The target was an ABM domain-containing protein from Pseudonocardiaceae.

Target sequence: MIFIALKAKIRPEKRDEWLKGIAQYTADVNAEPGNISFEYFESTEHPNEFAILEAFVDSAAGEAHVAMDHVKKFFEWMPYQVAERPKIIYQELDGWNDMAEVTPAE

Starting minibinder sequence: GVILVFVVVEAEPGESSLSVARKVAREAIAKVREQEKLRPSEPVSVELTQLGPDSFRATLRVRGERYVGDFQIQRNPGTRRVAVLIFFIQQ

Predicted complex (target, then binder):
């Protein structure tokens, strides 16, 4: 599994445009054959600070993802949305594991 | 313009970051050819500039345009695989 985490601070005046754009991008990425997940989150303590978590089945799926037209368009658009340079990490991992230690209480 | 490439290369034990970066550049050329649907006769090149011990600048030339993307070589314990994402930004 290829795992990607991205953190971005969004310009306050771009917030509404950003939310519309990231919603459409989520739909486009989730439609990719090799996408396991694409989810975005906003910090509850820091408005306009977002995290994106992404997972792809393997390195070939990651290669296909970055080659897609909607990905190119997103990263050509993102500089106009962000207040500063985003941060990104990516790694090949085995996947998510359930935390048996944290079972929902009755 | 932006051209994104994601490459995975294998690094030998003790291989220098410069040697690994050259493998990355070779794979990046192959990915650009595939992604941009280049004909075999169309030139594409990547020139590396070392910015630090593990930091590099890739200068891509394709279809008469120049792109620049900086990247780092990061090695993880337990694997010889090195994953690199390059954002080639048109100059």
């Amino acid at each position: 599994m290829i795992f990607i985490a991205l953190k971005a601070k969004i310009r306050p005046e771009k917030r509404d445009e950003w939310l519309k754009g990231i919603a459409q991008y989520t739909a486009d990425v989730n439609a990719e054959p090799g996408n396991i997940s694409f989810e975005y989150f906003e910090s509850t303590e820091h408005p306009n600070e977002f995290a994106i978590l992404e997972a792809f089945v393997d390195s070939a799926a990651g290669e296909a993802h970055v080659a897609m037209d909607h990905v190119k368009k997103f990263f050509e658009w993102m500089p106009y949305q962000v207040a500063e340079r985003p941060k990104i990490i990516y790694q090949e991992l085995d996947g998510w594991n359930d935390m048996a230690e944290v079972t929902p209480a009755e | 313009g932006v051209i994104l490439v994601f490459v995975v290369v294998e690094a030998e034990p003790g291989e220098s970051s410069l040697s690994v970066a050259r493998k990355v550049a070779r794979e990046a050329i192959a990915k650009v050819r595939e992604q941009e649907k280049l004909r075999p006769s169309e030139p594409v090149s990547v020139e590396l500039t070392q910015l630090g011990p593990d930091s590099f600048r890739a200068t891509l030339r394709v279809r008469g345009e120049r792109y620049v993307g900086d990247f780092q070589i990061q090695r993880n314990p337990g694997t010889r695989r090195v994953a690199v994402l390059i954002f080639f930004i048109q100059q």

All structures and outcomes described here were predicted by computation, and none was measured in an experiment.

The first mutant, V2E, scored far below the starting design. In the binder's first strand, V2 had rested against target E76 and made a backbone hydrogen bond to it. With glutamate there, the complex could not be modelled reliably, perhaps because the two acidic side chains repelled each other.

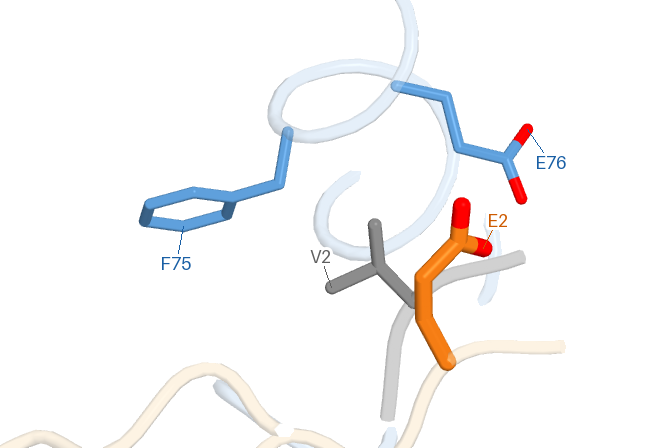
V2E near target F75 and E76, with the old side chain in gray, the new one in orange and target residues in blue. Throughout, dashed lines are the polar contacts of just the one model drawn; the text counts only contacts that most of the models share.

With I86F, in the binder's fifth strand, predicted affinity decreased. I86 had made no consistent contact with the target, yet the mutant's placement became uncertain. The contacts did not explain this loss.

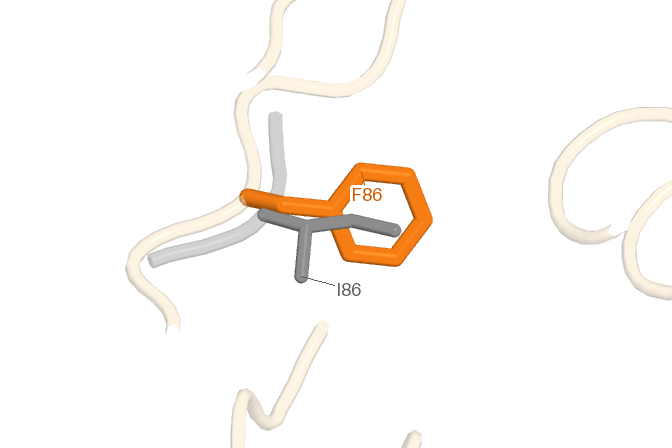
I86F, with no target residue close enough to be drawn.

The swap F6M, in the first strand, brought a predicted gain. F6 had lain against target I2, S59, G62, E63 and V66, and methionine kept all of these except S59. A flexible hydrophobic chain may have fitted the helix surface around G62 more easily than a rigid ring. This mutant became the best design so far.

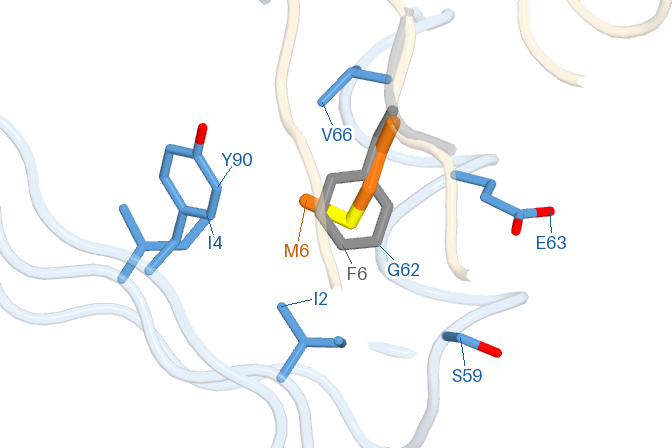
F6M among target I2, I4, S59, G62, E63, V66 and Y90.

L4F, on the same strand, ranked far worse than the best design so far. Leucine had touched target V66 and F75, and phenylalanine reached V71 as well. Elsewhere, binder E36 gained a salt bridge with target K72, while binder L85 lost target V66. The ring may have been too bulky to fit without shifting the interface, despite the added contacts.

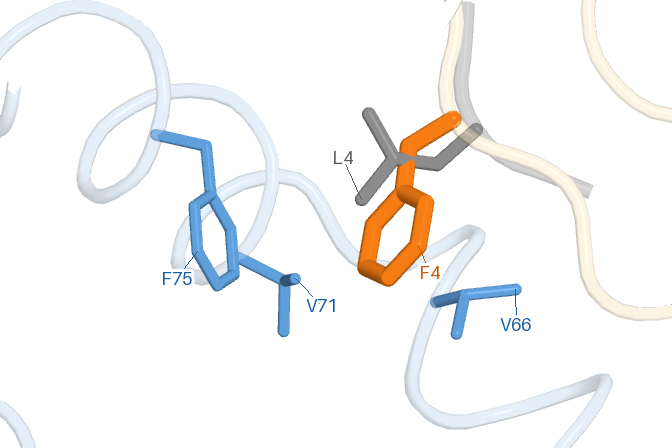
L4F beside target V66, V71 and F75.

When Q35L was made in the binder's first helix, predicted affinity fell sharply. Glutamine had sat against target A67, whereas the leucine mutant had no dependable docked arrangement. The site may suit a longer, polar side chain, although the alanine contact alone did not account for so large an effect.

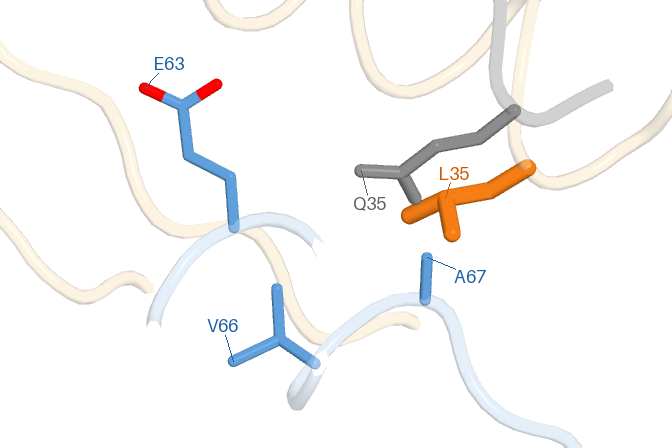
Q35L near target E63, V66 and A67.

G69A, in the fourth strand, scored below the best design so far. Neither glycine nor alanine engaged the target consistently, but binder K31 lost its packing against target E63. The added methyl group presumably acted indirectly, through the binder's own fold.

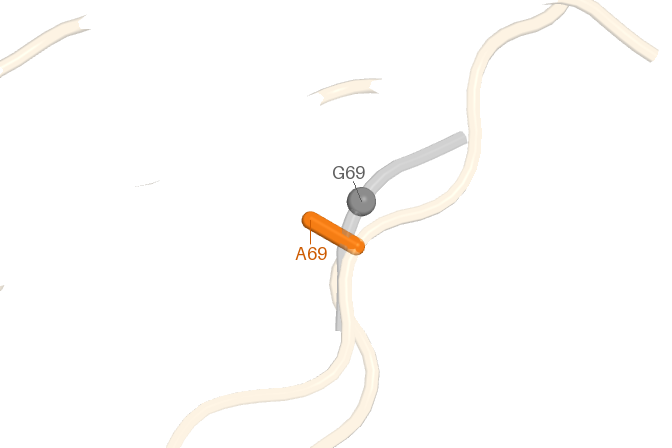
G69A, with no target residue within drawing distance.

For L85W, in the fifth strand, the result was a large predicted loss. Leucine had contacted target V66 and Y90 and formed a backbone hydrogen bond to Y90. The tryptophan mutant could not be placed with confidence, which suggested too little room for an indole between the target's helix and strand.

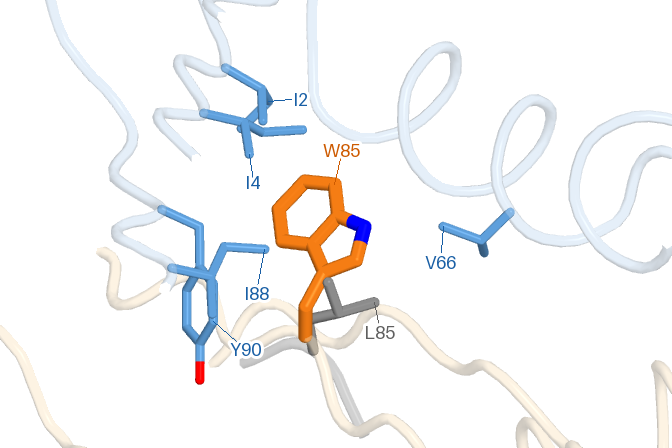
L85W among target I2, I4, V66, I88 and Y90.

With L4I, in the first strand, predicted affinity rose. Isoleucine met target V66 and F75 just as leucine had, so the partners alone did not explain the difference. Its beta-branched shape generally favors strands and may have steadied this one without adding bulk. The swap was carried forward alongside F6M.

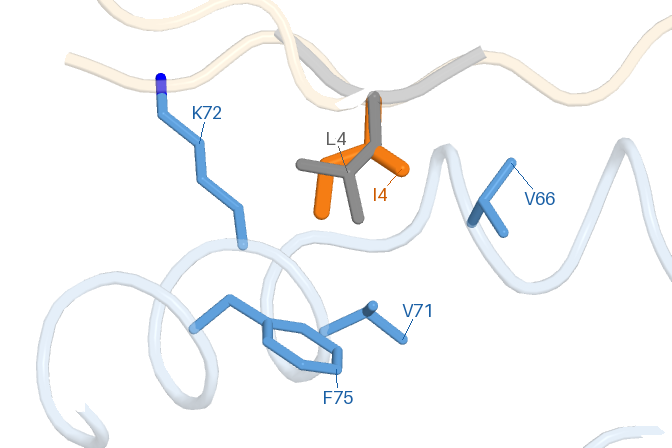
L4I beside target V66, V71, K72 and F75.

At the same binder position, I4P scored far below the best design so far. Proline kept target V66 but exchanged F75 for K72. Losing the aromatic partner probably mattered, and proline, with its constrained backbone and missing amide hydrogen, may also have distorted the strand. Isoleucine stayed.

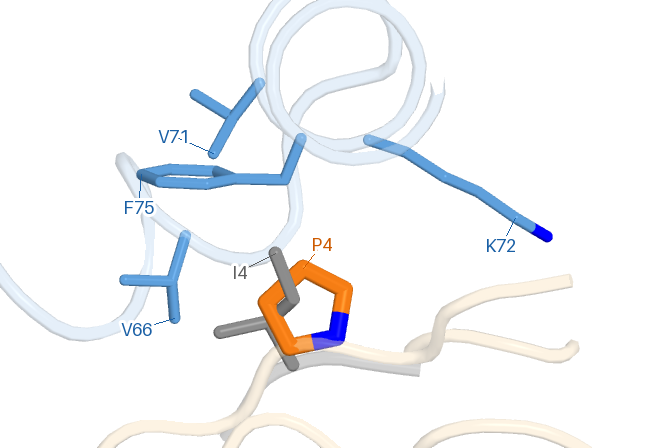
I4P beside target V66, V71, K72 and F75.

The next mutant combined N76R, in a loop, with L85M, in the fifth strand, and predicted affinity increased. Arginine retained asparagine's contact with target Q91 and added a hydrogen bond to the backbone of target E92. Methionine preserved the packing and backbone hydrogen bond with target Y90 and also reached target I4 and V66. Longer reach could have helped at either site, but neither swap was tested alone. Both were kept.

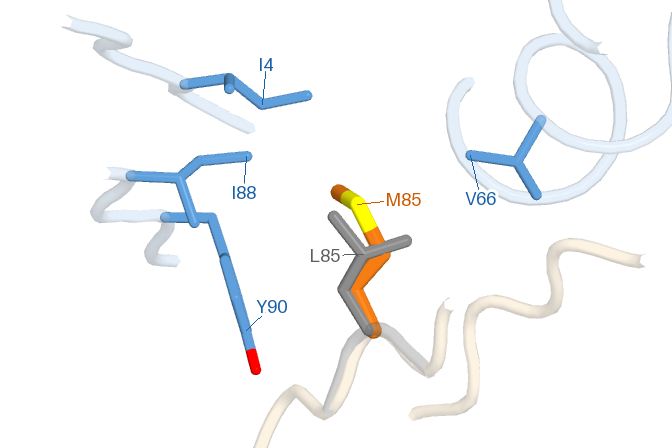
L85M among target I4, V66, I88 and Y90.

V2K, back in the first strand, ranked far worse than the best design so far. Valine had still been lying against target E76 with its backbone hydrogen bond intact, while lysine left the binding geometry unresolved. Since both charges had now fared badly here, repulsion alone was an insufficient explanation. A preference for a compact, hydrophobic, strand-forming residue would fit both results.

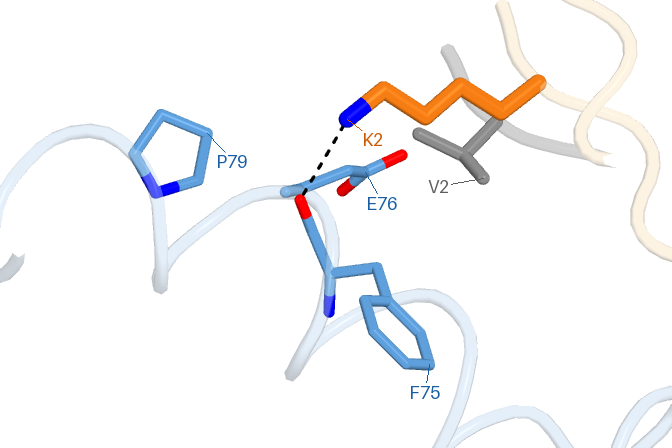
V2K near target F75, E76 and P79.

After the swap R81Y, in the fifth strand, predicted affinity decreased steeply. Arginine had leaned on target E92 and formed a salt bridge with it, but tyrosine found no lasting partner. Binder R76 also lost its hydrogen bond to the E92 backbone, so the charge pair may have held this whole region in place.

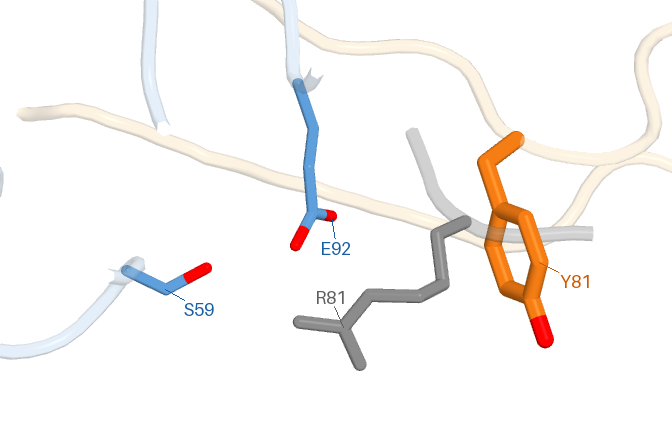
R81Y near target S59 and E92.

V84F, further along that strand, produced a large predicted loss. Both side chains only grazed target Y90. However, binder R76 lost its hydrogen bond to the backbone of target E92, and binder R81 lost its packing against that residue. The larger ring may have displaced the strand and the nearby loop.

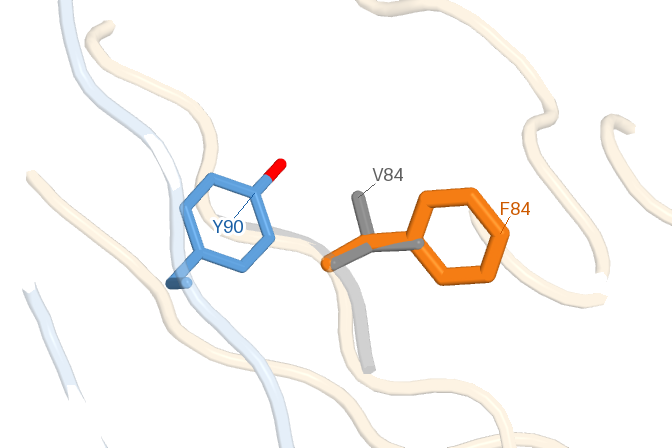
V84F next to target Y90.

A mutant pairing V8H, in the first strand, with M85Y, in the fifth, scored far below the best design so far. Histidine still touched target S59, and tyrosine retained target I4, V66 and Y90, including the backbone hydrogen bond. Binder M6, though, lost target E63. Crowding by a ring at position 85 would agree with the tryptophan result, but the histidine could also have been responsible.

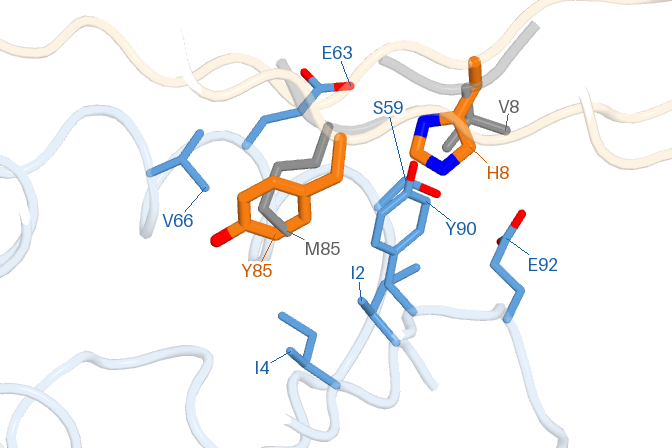
M85Y and V8H with target I2, I4, S59, E63, V66, Y90 and E92.

A83L, in the fifth strand, ranked better than the best design so far. Alanine had only brushed target Y90 and Q91, whereas leucine settled against both and reached target I2. Binder R81 lost its packing with target E92, and binder M85 lost target V66, but filling the space near I2 apparently outweighed these losses. The swap was retained.

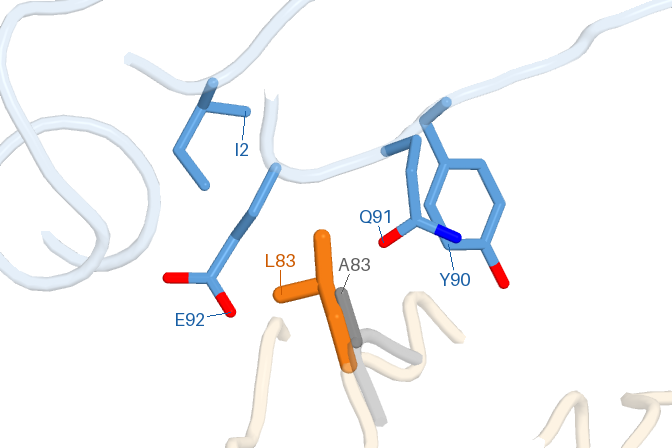
A83L among target I2, Y90, Q91 and E92.

With L83F at the same position, predicted affinity fell. Phenylalanine kept target I2 and Y90 but gave up Q91, and binder R81 lost a hydrogen bond to target S59. Together with the alanine result, this suggested a site suited to a medium-sized aliphatic side chain.

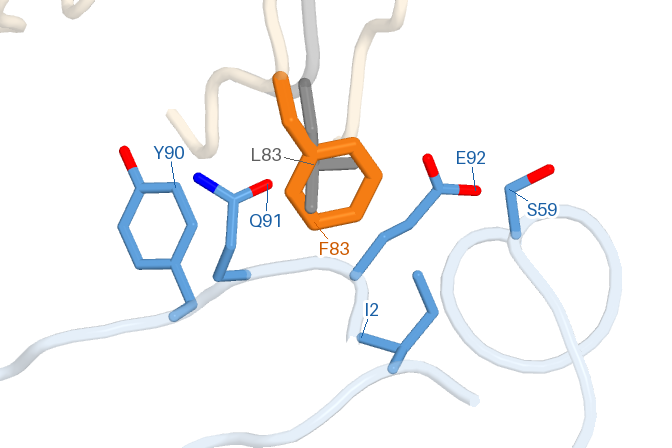
L83F among target I2, S59, Y90, Q91 and E92.

The best design overall carried L4I, F6M, N76R, A83L and L85M. It ranked far better than the start, and its interface was predicted with confidence.

Final sequence: GVIIVMVVVEAEPGESSLSVARKVAREAIAKVREQEKLRPSEPVSVELTQLGPDSFRATLRVRGERYVGDFQIQRRPGTRRVLVMIFFIQQ

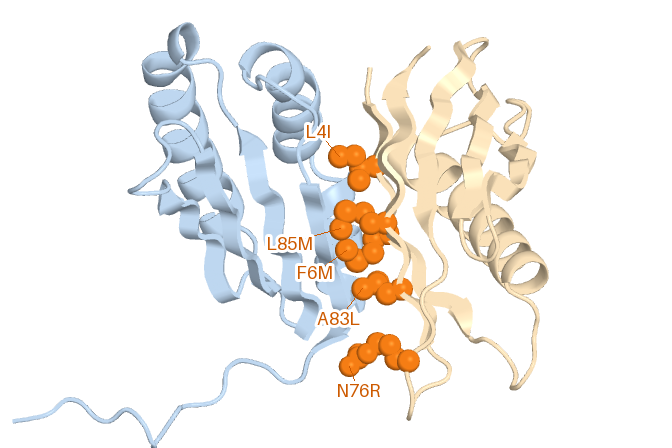
The whole final complex, with the target in pale blue, the binder in pale orange and side chains that differ from the start as orange spheres.

For this target, the predictions favored a hydrophobic center of moderately sized side chains on the binder's first and fifth strands. On the first, V2 met target F75 and made a backbone hydrogen bond to E76, beta-branched I4 covered target V66 and F75, and flexible M6 lay across target I2, G62, E63 and V66. On the fifth, L83 fitted against target I2, Y90 and Q91, M85 contacted target I4 and Y90 with a backbone hydrogen bond to the latter, and F87, which was never varied, met target F75 and I88.

Around this center, the favored design used long polar side chains. Binder R81 formed a salt bridge with target E92, binder R76 bonded to that residue's backbone, and binder Q35 rested on target A67. Binder K31 and E36 paired with target E63 and K72, respectively, though neither was tested by a swap.

The predictions disfavored either charge at binder position 2, proline at 4, leucine at 35 and tyrosine in place of R81, and they argued for leaving G69, V84 and I86 alone despite their scant contact with the target. Above all, they disfavored added aromatic bulk: every mutant that introduced an aromatic ring ranked worse, while the preferred side chains at positions 4, 6, 83 and 85 were isoleucine, leucine or methionine.